Q: What surface of the target does this antibody Fv cover?

A: The target is a KTSC domain-containing protein from Bacteroidota. The Fv covers the start of a helix, the loop leading into it and neighbouring loops, where nonpolar side chains lie among charged ones.

Q: Here is the target: MPSTVIAHIDYSPADHTLTIRFVSGMVYQYLDVPEPVYQAFLQFREKGVYLNKFIKGKYRFKKL

And here is the starting Fv: VH: QVQLVQSGAEVKKPGASVKVSCKASGYTVTRYYMHWVRQAPGQGLEWMGYIDFDDGDTKYHQNFKDRVTMTRDTSISTAYMELSRLRSDDTAVYYCARGFSTVTPSDPMAYWGQGTTVTVSS VL: DIVMSQSPSSLSASVGDRVTITCKSSQSLLHRIYKASYLAWYQQKPGKSPKLLIYWGSYLYSGVPDRFSGSGSGTDFTLTISSLQPEDFATYYCQQFKDGFTFGQGTKLEIK

Backbone model:
Amino acid sequence: MPSTVIAHIDYSPADHTLTIRFVSGMVYQYLDVPEPVYQAFLQFREKGVYLNKFIKGKYRFKKL
Amino acid sequence: QVQLVQSGAEVKKPGASVKVSCKASGYTVTRYYMHWVRQAPGQGLEWMGYIDFDDGDTKYHQNFKDRVTMTRDTSISTAYMELSRLRSDDTAVYYCARGFSTVTPSDPMAYWGQGTTVTVSS
Amino acid sequence: DIVMSQSPSSLSASVGDRVTITCKSSQSLLHRIYKASYLAWYQQKPGKSPKLLIYWGSYLYSGVPDRFSGSGSGTDFTLTISSLQPEDFATYYCQQFKDGFTFGQGTKLEIK
């Protein structure tokens, strides 16, 4: 199982891509993510909880 | 590049049916909702319903649910809207439109087809 | 259905003007988690399909000029064009996407 501990969160408004880098070194790019979803992610206290509730399994992604 | 290309104009008599197609390209079709919206001459936009391209699940606006059927064929990336028992007031331009994201049908419509004119006259 | 009421129905303005168009919903469109409203604005030119301008109340869609902006919250919304250009002649629609999908009746913007 890859680590769920998030090291870094980036967002590209131009192509609506949310990039999540994990402490394990795994990098996921989530596609077609609306910007308010990202802004709420930044404000949410428990980042791992937000990821699991609102991102994982909902948006298409690429592993890098 | 996301593209939605619709079938050509149709002329129908009252009581007939029309089936409009919308061929999608430039994205993975099975993870997005396809909406249908119509616009009568000189009038505003009217949402008709959506289809989940993945599993074919649909939701129709109350005004159309007795007469509209939305389907899709994933093998040719094409959505269809069929409206039966046509009346003269069904004369309109019919648009397909794709939702912005994959999460929920409750989503803005980011990409639109060019429209299909359907004329219903005696 | 959530009713969407736009005003004005039509508007004439000159190039360079600031233009505002308003939209009211019969129910709150606020998303509690995103702190943004289930509200979009579209531009439609004669004979063309609509184009998305603003989504989630105030977020500018990709490729849309920054003279367009959306504001408001809950039930009252405004589309602003800060300096009107000749290519902005069009009809503008607000749309809710919280419960079903409802468009406002449209605002026709004519350039003097």

How should I read the comparisons?

A: All structures and binding effects here come from computation, not measurement. Each design is compared with the incumbent, the best so far. Binder residues carry HC or LC for the heavy or light chain, and numbering is sequential along each chain.

Q: What does HC V103->E do in CDR-H3?

A: Its predicted effect is strongly negative. The valine rests against target K58 and Y59, whereas the glutamate design has no reliable placement. Despite the nearby lysine, this spot probably needs nonpolar contact more than a charge.

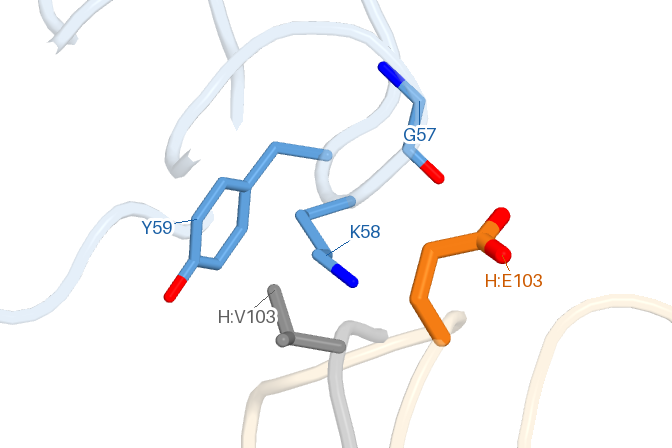
HC V103->E, with the old side chain gray, the new one orange, and target G57, K58 and Y59 blue. These views use one predicted model apiece and draw its polar contacts as dashes; only those that persist from model to model count as bonds in the text.

Q: And LC Y55->N, in the framework?

A: The predicted effect is large and negative. The tyrosine lies against target H16 and P34 and hydrogen bonds to the E35 backbone. With asparagine, likely too short to do both jobs, the binding mode is uncertain.

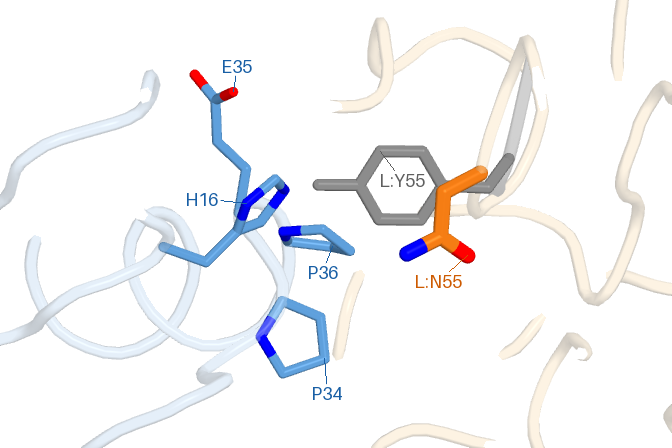
LC Y55->N beside target H16, P34, E35 and P36.

Q: How does HC F100->N fare in CDR-H3?

A: It has a sharply negative predicted effect. The phenylalanine covers target H16 and P34, and no dependable complex emerges without it. A small amide presumably cannot replace a broad face against those rings.

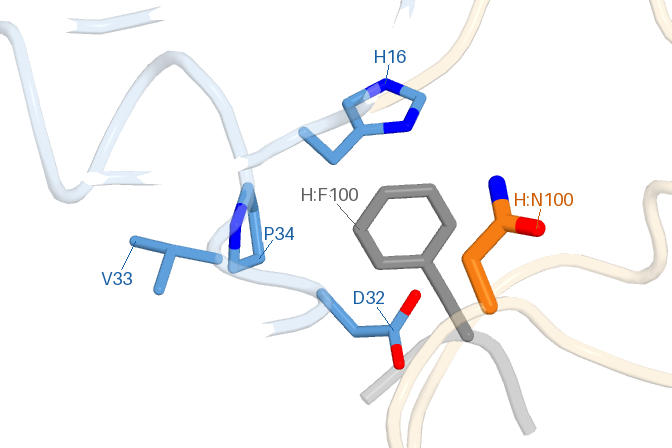
HC F100->N with target H16, D32, V33 and P34.

Q: What about HC T102->S, in the same loop?

A: The predicted effect is positive, making this design the incumbent. Both residues hydrogen bond to the backbone of target K58, so the local contact does not explain the gain. Elsewhere, HC R98 gains a salt bridge with target D32, perhaps because the loop settles differently.

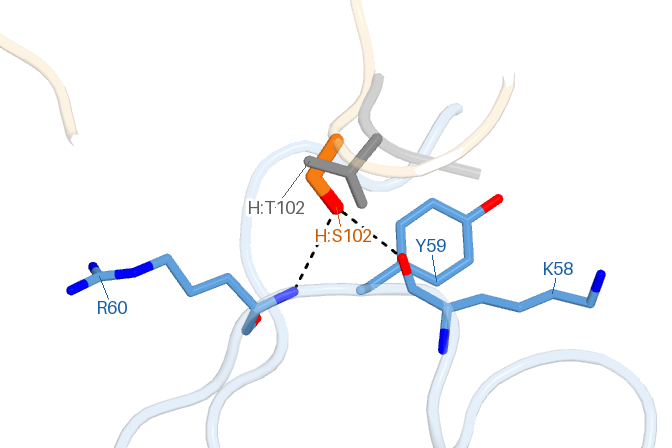
HC T102->S near target K58, Y59 and R60.

Q: What happens with HC V103->F?

A: This mutation has a positive predicted effect and is carried forward with HC S102. In the incumbent the valine touches only target K58, while phenylalanine spans K58, Y59 and R60. HC Y32 also gains packing and a hydrogen bond with target R60, and HC F100 reaches target D32. The ring probably offers more of the nonpolar surface that glutamate lacks.

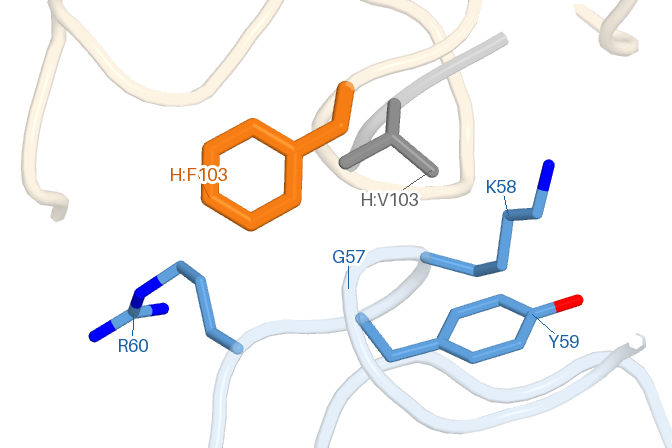
HC V103->F alongside target G57, K58, Y59 and R60.

Q: Suppose CDR-H1 takes HC T28->D and HC R31->D, while CDR-H3 takes HC S102->T?

A: Together their predicted effect is positive, and all three enter the incumbent. HC D31 forms a salt bridge with target R60, where arginine had placed like charges together. HC position 28 only grazes R60 either way, and the restored HC T102 keeps serine's packing and backbone hydrogen bond, both now with R60. HC Y32 loses its contacts with that arginine. Charge pairing is a plausible cause, but no mutation is isolated.

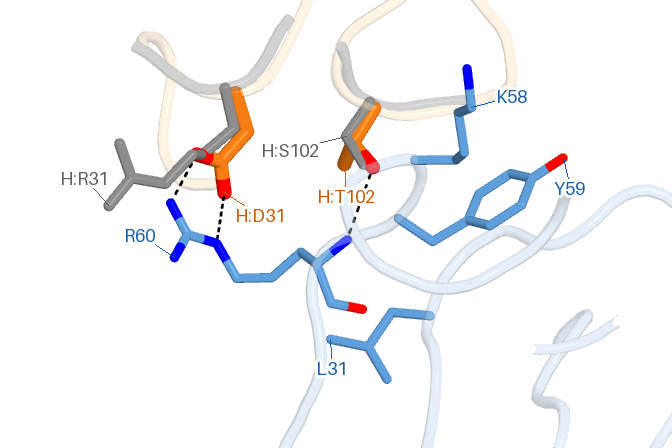
HC S102->T and HC R31->D with target L31, K58, Y59 and R60.

Q: What does LC I33->W do in CDR-L1?

A: The predicted effect is strongly negative. Isoleucine sits against target F54, but tryptophan meets F44 instead. LC A36 loses contact with target P36, and LC W56 with target P34, suggesting that the bulky ring shifts the light chain's fit.

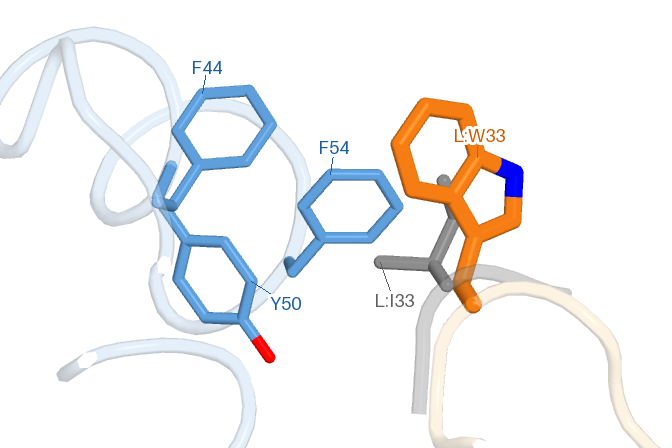
LC I33->W among target F44, Y50 and F54.

Q: And LC Y61->R, in CDR-L2?

A: That gives a large negative predicted effect. The tyrosine leans on target H16, and the arginine design cannot be placed with confidence. A flexible, charged chain may be a poor substitute for a ring beside this histidine.

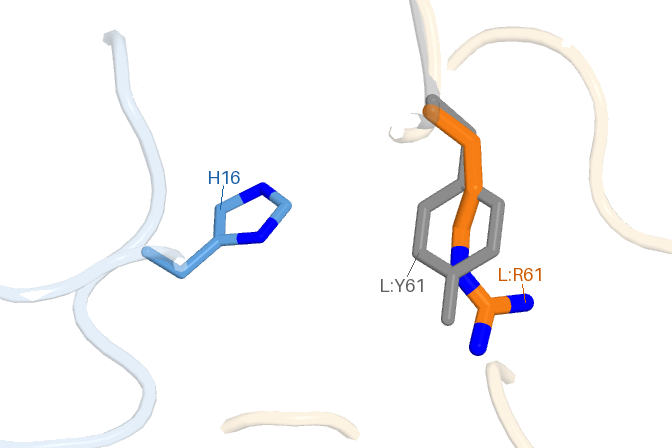
LC Y61->R next to target H16.

Q: How about LC I33->V?

A: The predicted effect is roughly neutral, so the incumbent keeps isoleucine. Valine preserves the contact with target F54 that tryptophan gives up. A compact, branched side chain seems sufficient here.

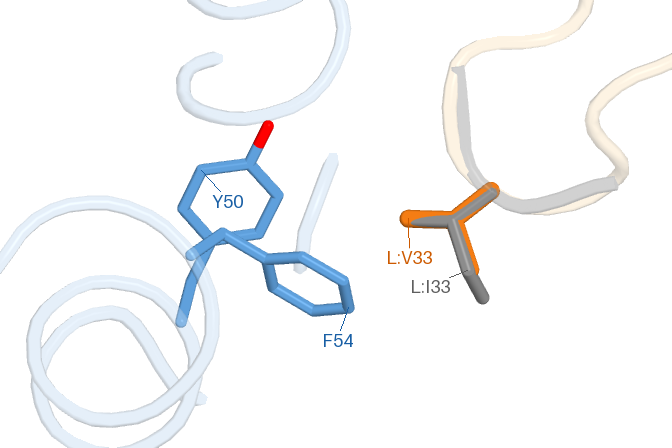
LC I33->V with target Y50 and F54.

Q: What comes of HC Y32->L in CDR-H1?

A: Its predicted effect is heavily negative. The tyrosine both touches target D32 and hydrogen bonds to it. Leucine has no side-chain donor for an aspartate, which may be why no clear binding mode appears.

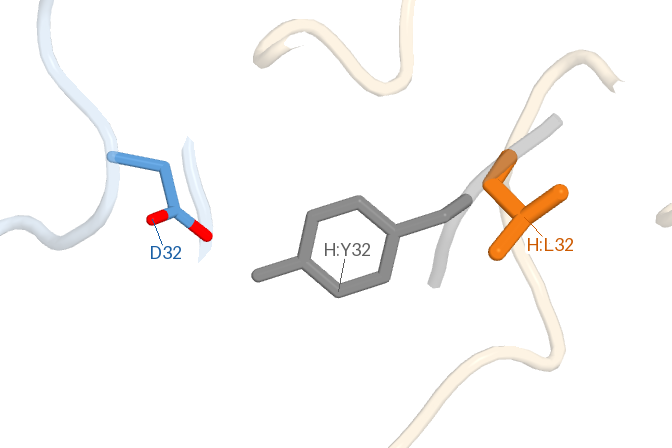
HC Y32->L beside target D32.

Q: What about LC Y59->E in CDR-L2?

A: The predicted effect is negative by a wide margin. The tyrosine lies across target E35, P36 and Q39 at the start of the helix. The glutamate design's placement is unresolved, but losing the ring and bringing an acid near target E35 could both hurt.

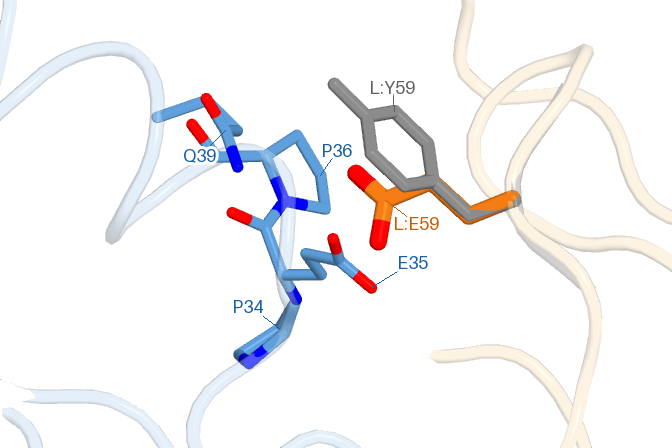
LC Y59->E, laid onto the earlier design's pose, with target P34, E35, P36 and Q39.

Q: How does HC Y32->V compare with the incumbent?

A: Here too the predicted effect is strongly negative, with no trustworthy complex. Like leucine, valine lacks both the ring and the hydroxyl that tyrosine offers target D32, so nonpolar bulk alone appears inadequate.

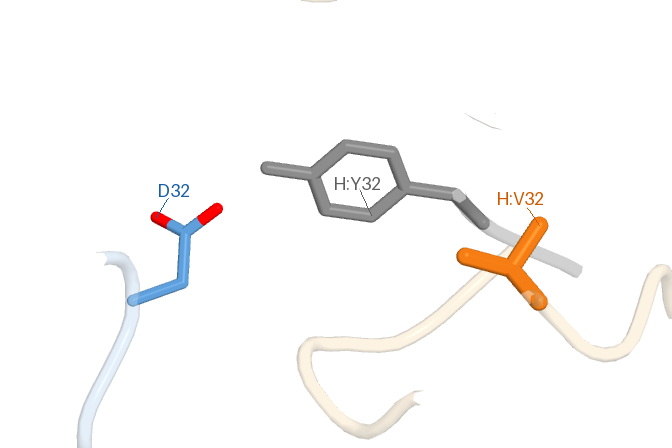
HC Y32->V near target D32.

Q: And LC S62->W, in CDR-L2?

A: The predicted effect is negative, and serine stays. Both residues touch target A14, so the contacts leave the decline unexplained. The much larger side chain finds no additional partner.

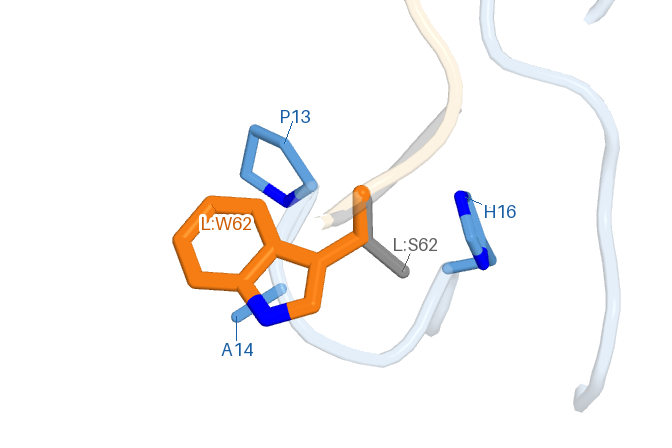
LC S62->W by target P13, A14 and H16.

Q: What if CDR-H3 combines HC F100->L, HC T102->S and HC D107->S?

A: The combination has a large negative predicted effect. HC L100 keeps target H16 but gives up D32 and P34, and HC S101 loses target Y59. HC S102 hydrogen bonds to the backbones of target K58 and R60 but lacks threonine's packing against R60. HC position 107 makes no lasting contact either way. Thinner packing is a likely cause, though the blame cannot be divided.

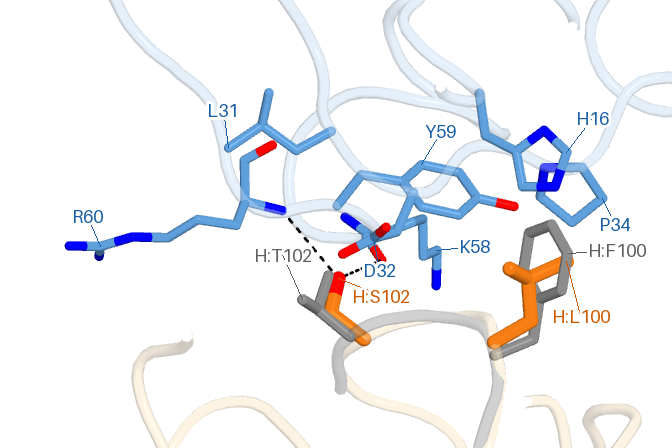
HC F100->L and HC T102->S with target H16, D32, P34, K58, Y59 and R60.

Q: What about HC D28->T and HC T102->S, with LC Y34->L in CDR-L1?

A: Their joint predicted effect is negative. LC L34 keeps target V37 but trades F54 for P36, while LC W56 loses target P34. HC T28 now rests against target R60, and HC S102 retains the backbone hydrogen bond there without the packing. The lost aromatic contacts may matter, but the three mutations are not separated.

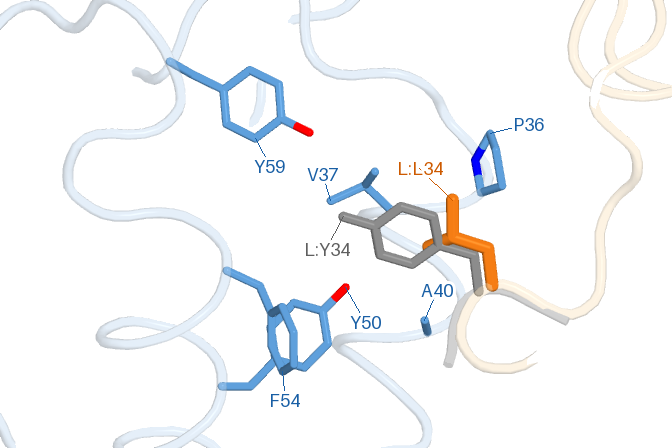
LC Y34->L amid target P36, V37, A40, Y50, F54 and Y59.

Q: What does LC W56->I do in CDR-L2?

A: Its predicted effect is sharply negative. The tryptophan covers target P34 and P36, whereas the isoleucine design has no convincing placement. Prolines often fit well against aromatic faces, and a smaller branched chain probably cannot span this pair.

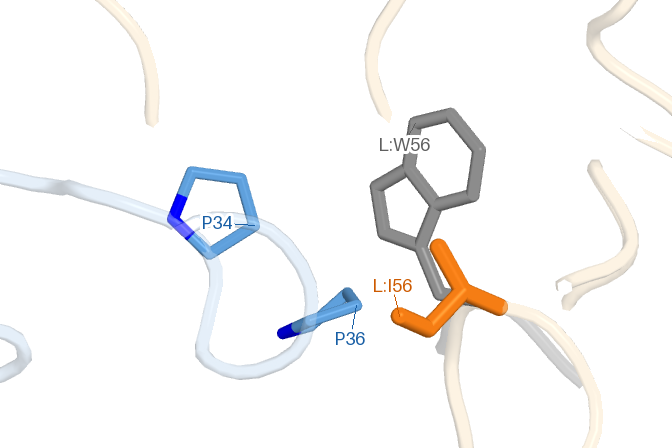
LC W56->I, laid onto the earlier design's pose, with target P34 and P36.

Q: Which design ranks best overall?

A: The one carrying HC T28->D, HC R31->D and HC V103->F, with HC position 102 back at threonine. Its predicted binding is far better than the start's, and its interface is modelled with confidence.

Its sequence is: VH: QVQLVQSGAEVKKPGASVKVSCKASGYDVTDYYMHWVRQAPGQGLEWMGYIDFDDGDTKYHQNFKDRVTMTRDTSISTAYMELSRLRSDDTAVYYCARGFSTFTPSDPMAYWGQGTTVTVSS VL: DIVMSQSPSSLSASVGDRVTITCKSSQSLLHRIYKASYLAWYQQKPGKSPKLLIYWGSYLYSGVPDRFSGSGSGTDFTLTISSLQPEDFATYYCQQFKDGFTFGQGTKLEIK

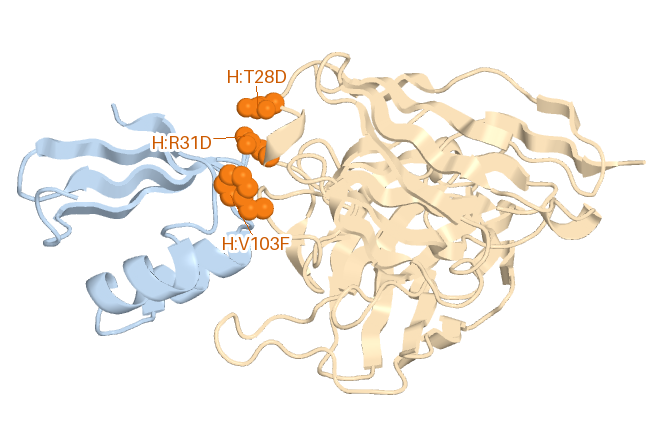
The whole complex, with the target pale blue, the binder pale orange, and side chains that differ from the start as orange spheres.

Q: So what does this target want from a binder?

A: The predictions favor aromatic side chains over target H16 and the stretch from P34 to P36, supplied by HC F100 and by LC Y55, LC W56, LC Y59 and LC Y61. They also favor a ring at HC position 103, along target K58 to R60. Target D32 pairs with HC Y32 and HC R98, and target R60 with HC D31, although that acid's support comes only from a combined design. HC position 102 hydrogen bonds to the target backbone as either serine or threonine. Near target F54, isoleucine or valine suits LC position 33, with tyrosine probably preferable at LC position 34.

The predictions argue against swapping the central rings for smaller or charged side chains, placing glutamate at HC position 103, or putting tryptophan at LC positions 33 or 62.